# Tuning a minibinder against ATP synthase subunit delta

The starting design is a 71-residue minibinder that lies against a largely helical patch of ATP synthase subunit delta from Cryomorphaceae.

Target sequence: MQQDSQVAIRYAKSLLDFALERKELEAVAADMALISQTCSNSKDLRQMLKSPIIKPEKKLTVIKEIFGGEIGSVTLNFLGVIAGKKRENILPEIANAFTTVYRKHLGIVSAEITSAVALSDNEREKAIAVVQGMGTGKVKLIEKIDKNIIGGFIIRVDDKQYDASVASRITALKRTFSKNHLQ

Starting binder: MSEEEKEEALLKVLIRVAKMLRRVVREFQIEMKKHEESGELNPEVKAKMKKELSKKMKKALRKLIAEIKQQ

Predicted complex (target, then binder):
Amino acid sequence: MQQDSQVAIRYAKSLLDFALERKELEAVAADMALISQTCSNSKDLRQMLKSPIIKPEKKLTVIKEIFGGEIGSVTLNFLGVIAGKKRENILPEIANAFTTVYRKHLGIVSAEITSAVALSDNEREKAIAVVQGMGTGKVKLIEKIDKNIIGGFIIRVDDKQYDASVASRITALKRTFSKNHLQ
Amino acid sequence: MSEEEKEEALLKVLIRVAKMLRRVVREFQIEMKKHEESGELNPEVKAKMKKELSKKMKKALRKLIAEIKQQ
């Protein structure tokens, strides 16, 4: 939900600040990635977290049983804080939001590319060049396949979307050739 | 079996499955970091690793389900 997404971002920013103060940012980032990816691969875990019937302290016990031996004390403390605020139900959203705020802190630009088929090396280089033209920083490319895409690819960077489909590029090339036949 | 006992049994199974998934995810993260540090994490290697992750998760789930059925 849109409201949960904004709450998750606030918790993620608070955790980022605290992890920086404790000089544990890298460890906390690894912990949040572990939690996010485990939750995304376990429907039952996500459903348990969203349950209105299971008490928050029980959810925290389960979370600690699953992760407690594999995460640091800053992350464990944070899990206790969100459970005390009755926000454990959005733990997956918080962990996912942390990845976003962490990358922004490092100056890394993530580009999600959706295409009908896997990109060639040439297409990948072109996509990276488009993203680099949009801002500074390192580019991390996330490729997705969507069979419903009709040729080319769509680039999504944060809130912006760029259509680099074959149809759009062919249209641009036709305009260029029509304008400058001798070039 | 009381409702509380049913809940505890379901949570125990959930915990076992989630721990298995966490372990596979951690191993995947270690492999990803190793390739990043060597400079060999291109999109083709990443796609292959994600495919292997999916295979490993399926295998681990089948094994765990078989173990649960034997109990």

The binder's first helix makes most of the contacts. Its Leu11, Leu14, Ile15 and Ala18 cover a surface that includes target Leu45, Met48, Val62 and Ile66, while Arg22, Val25, Arg26 and Gln29 gather around target Leu34. From the second helix, Met57 reaches target Asn41.

All structures here are predicted, and every effect on binding is computed from them rather than measured. Each trial modifies the incumbent, the best design so far.

## Trial 1: lysine 19 to arginine, arginine 22 to valine, methionine 57 to phenylalanine

Binder Lys19 forms a salt bridge with target Glu65. Arg22 rests on target Leu34, Phe67 and Glu70 and hydrogen-bonds to the Ile66 backbone; Met57 touches target Asn41.

With these substitutions in place, predicted binding stays level, and none is kept. Val22 adds target Thr38 but loses the hydrogen bond, Arg19 makes no salt bridge, and Phe57 loses steady contact. Gains and losses may cancel.

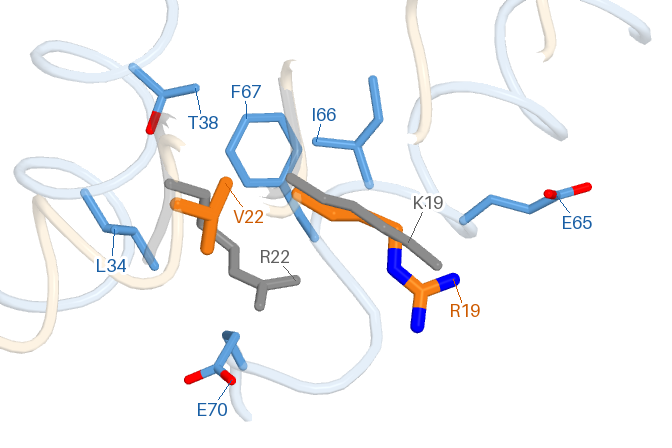
Arginine 22 to valine and lysine 19 to arginine (old side chains gray, new orange), with target residues including Leu34, Thr38 and Glu65 in blue. These views use one predicted model apiece and draw its polar contacts as dashes; the description keeps to bonds found in a majority of the models.

## Trial 2: leucine 21 to histidine, arginine 22 to valine, methionine 32 to arginine, leucine 61 to arginine

Binder Leu21 leans on target Ser42, and Arg22 lies against target Leu34 and Phe67. Met32 and second-helix Leu61 have no steady partners.

According to the structural model, these substitutions increase binding, and all four enter the incumbent. His21 hydrogen-bonds to target Ser42, Arg61 pairs with target Asp44, and Val22 and Val25 reach target Thr38. Arg32 makes no steady contact. Giving polar target residues polar partners plausibly helps, though no substitution can be credited alone.

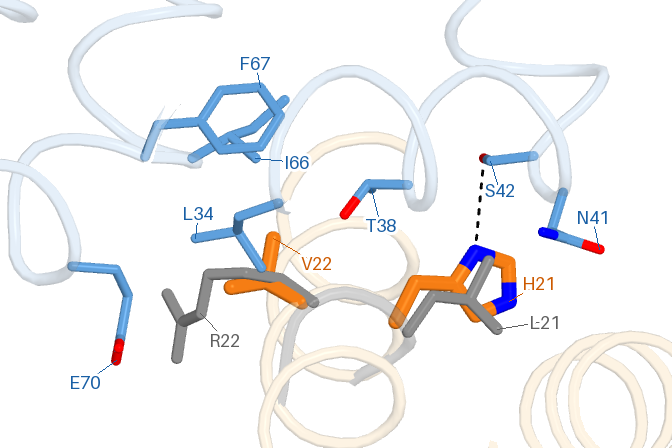
Arginine 22 to valine and leucine 21 to histidine, near target Leu34, Thr38, Ser42 and Phe67.

## Trial 3: glutamine 29 to asparagine, methionine 57 to phenylalanine, glutamine 70 to alanine

Binder Gln29 touches target Leu34 and Met57 touches target Asn41, while the binder's Gln70 has no steady contact.

This form is predicted to grip the target less tightly and is dropped. Asn29 hydrogen-bonds to target Gln37 and Phe57 still meets Asn41. However, binder His21 trades target Ser42 for the Asn41 backbone, and Arg61 loses its salt bridge, which may outweigh the new bond.

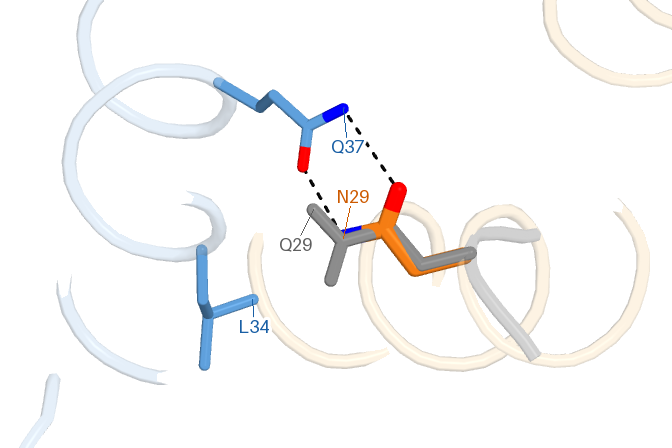
Glutamine 29 to asparagine beside target Leu34 and Gln37, with the old binder overlaid on the new pose.

## Trial 4: glutamate 7 to tyrosine, valine 22 to proline, glutamine 29 to tyrosine, leucine 53 to aspartate

Binder Glu7 grazes target Ile54, Val22 and Gln29 share target Leu34, and second-helix Leu53 contacts target Asn41.

The variant's predicted binding falls far below the incumbent's, and it is discarded. The model finds no reliable placement for it. Proline is a natural suspect, since it lacks the backbone hydrogen a helix needs, but the other substitutions could contribute.

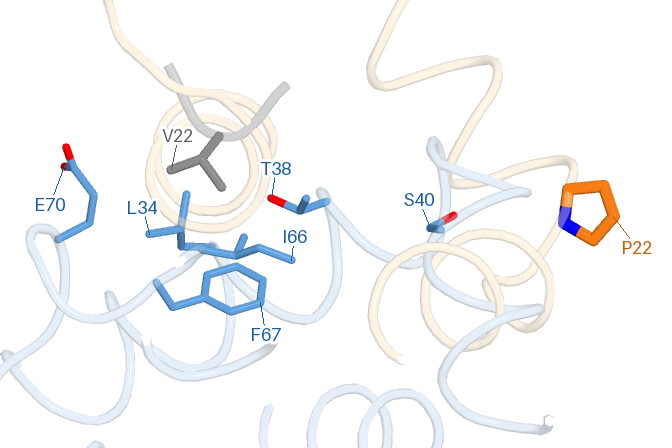
Valine 22 to proline near target Leu34, Thr38 and Phe67, with the variant overlaid on the earlier pose.

## Trial 5: lysine 19 to arginine

In the incumbent, Lys19 lies against target Ile66.

With arginine in place, computed binding is about the same, so lysine stays. Arg19 makes the same contact, probably because both side chains offer a similar hydrocarbon stem.

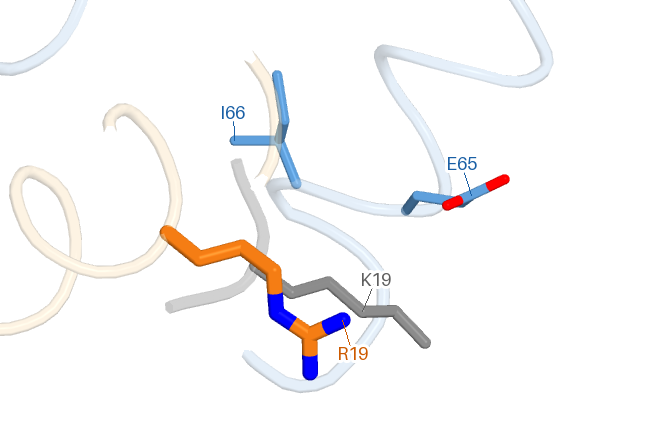
Lysine 19 to arginine beside target Glu65 and Ile66.

## Trial 6: alanine 18 to valine, histidine 21 to tyrosine, phenylalanine 28 to serine, arginine 32 to leucine

Binder Ala18 touches target Ile66, His21 bonds to target Ser42, and Phe28 covers target Gln37. Arg32 has no steady partner.

In the model, these substitutions decrease binding, and the incumbent stands. Val18 reaches target Leu45, but binder Leu14 loses it. Tyr21 makes no hydrogen bond to Ser42, and Ser28 leaves Gln37. Crowding at 18 or the lost contacts could be responsible.

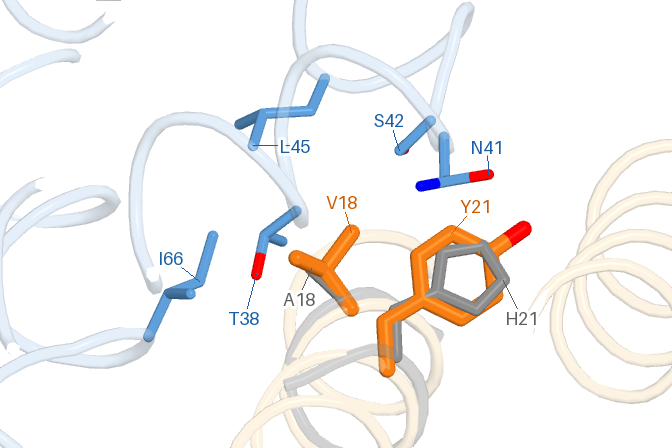
Histidine 21 to tyrosine and alanine 18 to valine, near target Ser42, Leu45 and Ile66.

## Trial 7: glutamate 7 to isoleucine, lysine 19 to tyrosine, histidine 21 to serine

Binder Glu7 skims target Ile54, Lys19 rests on target Ile66, and His21 bonds to target Ser42.

This form is expected to grip about as tightly and is not adopted. Ile7 and Ser21 only brush the target, while Tyr19 hydrogen-bonds to target Glu70. That bond may offset the one lost at Ser42, so histidine appears dispensable in this combination.

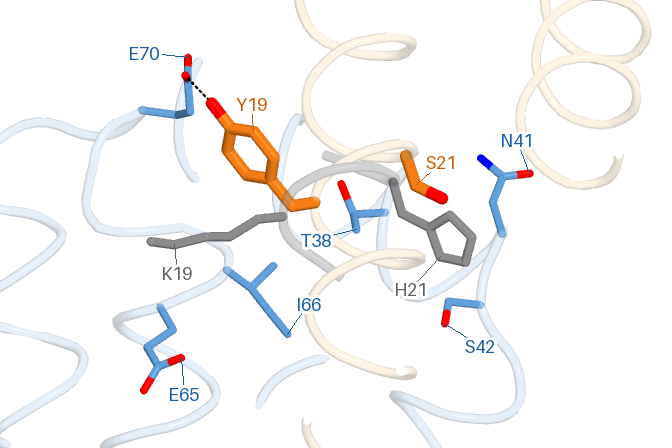
Lysine 19 to tyrosine and histidine 21 to serine, near target Ser42, Ile66 and Glu70.

## Trial 8: methionine 57 to phenylalanine

Binder Met57 contacts target Asn41 from the second helix.

The variant underperforms the incumbent in predicted binding, so methionine remains. Phe57 keeps the contact, but binder His21 loses its bond to target Ser42 and Val25 leaves target Thr38, as in trial 3. The rigid ring may disturb the neighboring fit, although trial 1 absorbed it in a different background.

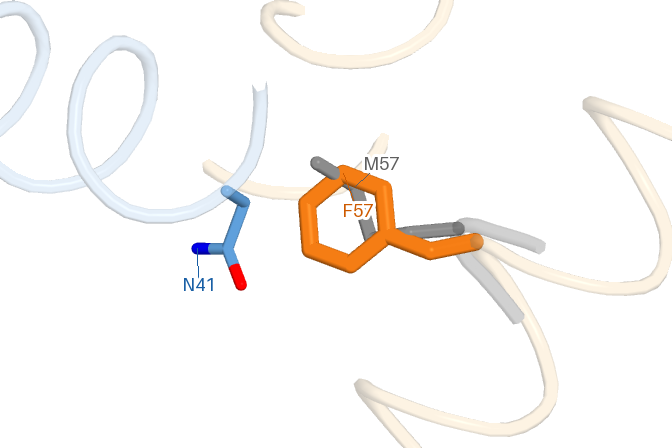
Methionine 57 to phenylalanine beside target Asn41, with the old binder overlaid on the new pose.

## Trial 9: arginine 26 to leucine

Binder Arg26 forms a salt bridge with target Glu70 and hydrogen-bonds to its backbone.

With leucine in place, predicted binding rises, and Leu26 is carried forward. It gives up both polar bonds and nestles against target Leu34 and Glu70. Water competes for exposed charges, so covering hydrophobic Leu34 is probably worth more than the salt bridge.

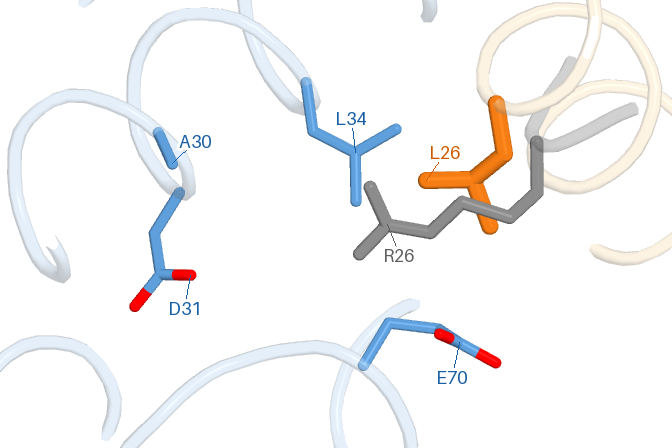
Arginine 26 to leucine near target Leu34 and Glu70.

## Trial 10: lysine 19 to arginine

Binder Lys19 now only grazes target Glu65 and Ile66.

The model has this substitution leaving binding essentially unaffected, and lysine is retained. Arg19 rests on Ile66 and hydrogen-bonds to the Glu65 backbone, yet these contacts bring no clear benefit. The position seems tolerant.

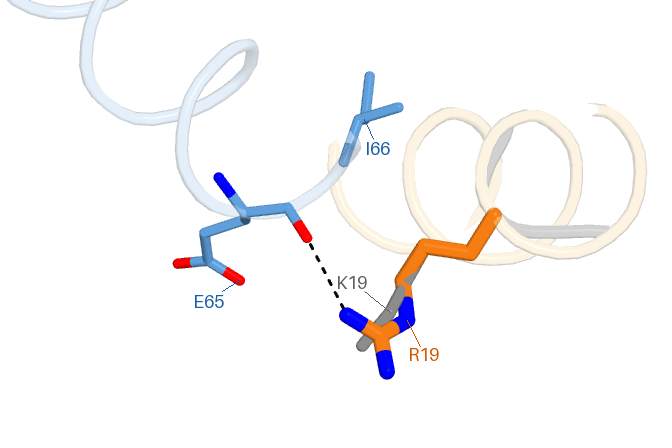
Lysine 19 to arginine near target Glu65 and Ile66.

## Trial 11: leucine 14 to isoleucine, isoleucine 15 to histidine, alanine 18 to asparagine, leucine 26 to phenylalanine

Binder Leu14 covers target Asp44, Leu45 and Met48. Ile15 meets target Val62, Glu65 and Ile66, Ala18 shares Ile66, and Leu26 touches target Leu34 and Glu70.

This form is predicted to grip far less tightly and is set aside. No dependable pose emerges, so explanations are tentative. Histidine and asparagine would press polar groups against hydrophobic surface, where they could shed water without finding new partners.

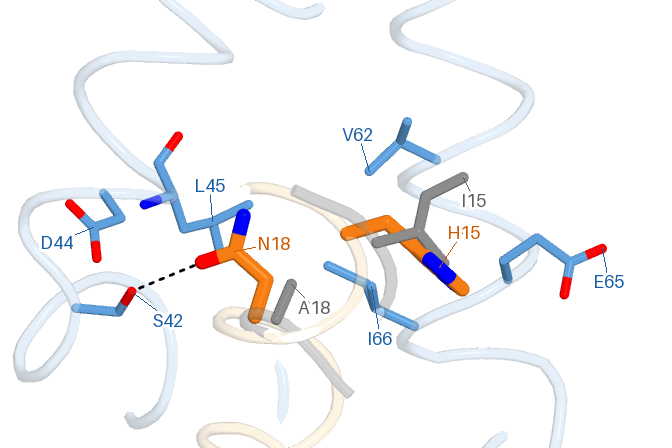
Alanine 18 to asparagine and isoleucine 15 to histidine, near target Leu45, Val62 and Ile66.

## Trial 12: leucine 11 to aspartate, leucine 14 to phenylalanine, glutamate 36 to proline, leucine 53 to phenylalanine

Binder Leu11 contacts target Lys58 and Val62, and Leu14 covers target Leu45 and Met48. Glu36 pairs with target Lys140, and Leu53 touches target Asn41.

The variant's computed binding trails the incumbent's by a wide margin, and nothing is kept. Its placement is too uncertain to read contacts from. A charge beside Val62, bulkier rings or a helix-breaking proline could each be responsible.

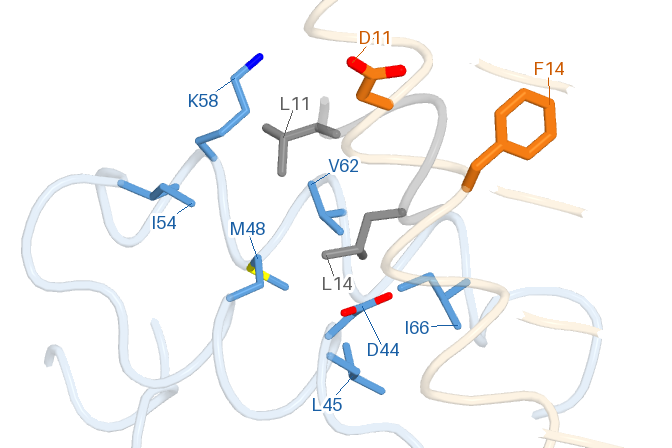
Leucine 14 to phenylalanine and leucine 11 to aspartate near target Leu45, Met48 and Val62, with the variant overlaid on the earlier pose.

## Trial 13: valine 25 to glutamine, leucine 26 to tryptophan, arginine 32 to glutamine

Binder Val25 sits against target Leu34, Gln37 and Thr38, and Leu26 against Leu34 and Glu70. Arg32 lies near the like charge of target Lys140.

With these substitutions in place, predicted binding falls, and the incumbent holds. Gln32 removes the like charge, but Gln25 loses Thr38, Trp26 loses Glu70, and binder His21 and Gln29 lose their bonds to target Ser42 and Gln37. Compact aliphatic residues may fit this patch better.

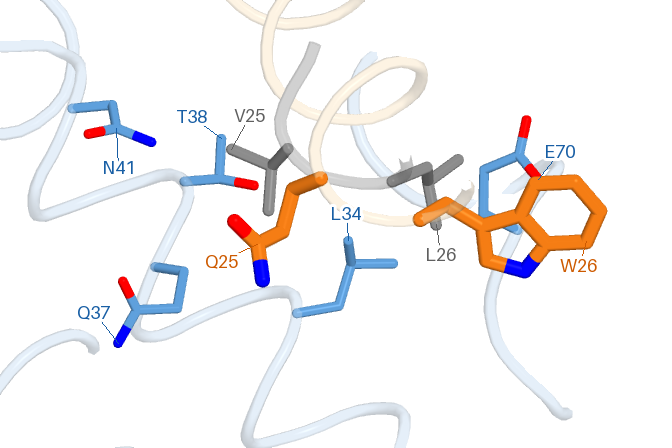
Valine 25 to glutamine and leucine 26 to tryptophan, near target Leu34, Gln37, Thr38 and Glu70.

## Trial 14: alanine 18 to glycine, methionine 20 to lysine, leucine 64 to valine

Binder Ala18 touches target Ile66. Neither Met20 nor second-helix Leu64 has a steady target contact.

According to the model, these substitutions increase binding, and all three are kept. Gly18 only brushes Ile66, and Lys20 and Val64 still lack partners. Binder Val22 gains target Ile66 and Glu70, and Glu7 pairs with target Lys58, while Leu11 and Ile15 lose some packing. Glycine may let the helix settle differently, but the contacts do not clearly explain the gain.

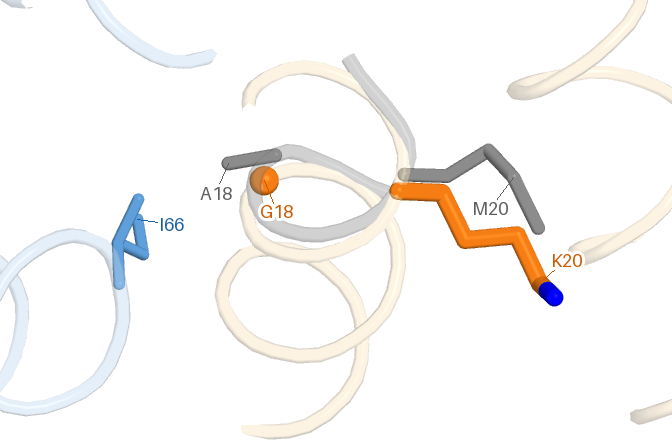
Alanine 18 to glycine and methionine 20 to lysine, with target Ile66.

## Trial 15: valine 22 to isoleucine

Binder Val22 sits among target Leu34, Ile66, Phe67 and Glu70.

The isoleucine form is predicted to grip about as tightly, so valine stays. Ile22 also reaches target Thr38, but binder His21 loses its bond to target Ser42, perhaps cancelling the extra packing.

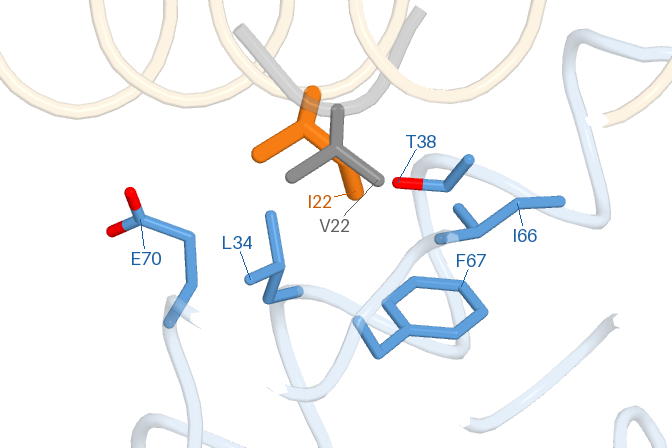
Valine 22 to isoleucine among target Leu34, Thr38, Ile66, Phe67 and Glu70.

## The final design

The best design comes from trial 14 and combines Gly18, Lys20, His21, Val22, Leu26, Arg32, Arg61 and Val64. Its interface is confidently modelled, and its predicted binding is far better than the starting design's.

Final binder: MSEEEKEEALLKVLIRVGKKHVRVVLEFQIERKKHEESGELNPEVKAKMKKELSKKMKKARRKVIAEIKQQ

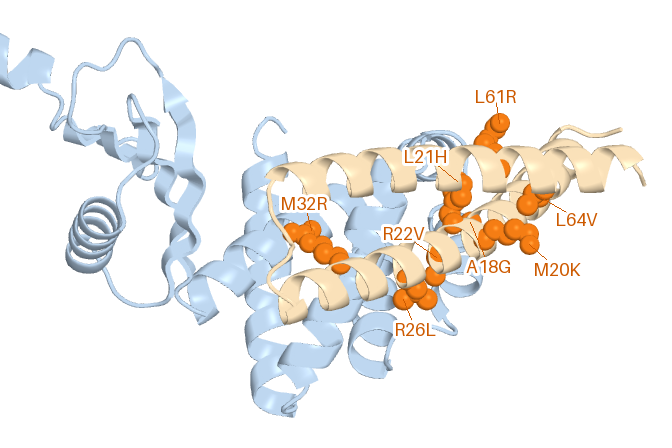
The whole final complex, with the target pale blue, the binder pale orange and side chains that differ from the start as orange spheres.

## What this target wants from a binder

The predictions favor a helix with aliphatic side chains over two patches. Binder Leu11, Leu14 and Ile15 cover target Leu45, Met48 and Val62. Valine or isoleucine at 22, with Val25 and Leu26, covers the area around target Leu34 and Phe67. Between them, position 18 appears to prefer a small residue. Leucine at 26 is the only gain isolated by a single substitution.

Around these patches, the modelled interface pairs binder His21 with target Ser42, Gln29 with Gln37, Arg61 with Asp44, Glu7 with Lys58, and Lys19 with Glu65, though position 19 tolerates change. Binder Phe28 covers target Gln37, while Leu53 and Met57 rest on target Asn41.

The predictions disfavor phenylalanine at 57. With less certainty, because these came only in combinations, they also argue against helical prolines, polar residues at 11, 15, 18 and 25, and large rings at 14 and 26.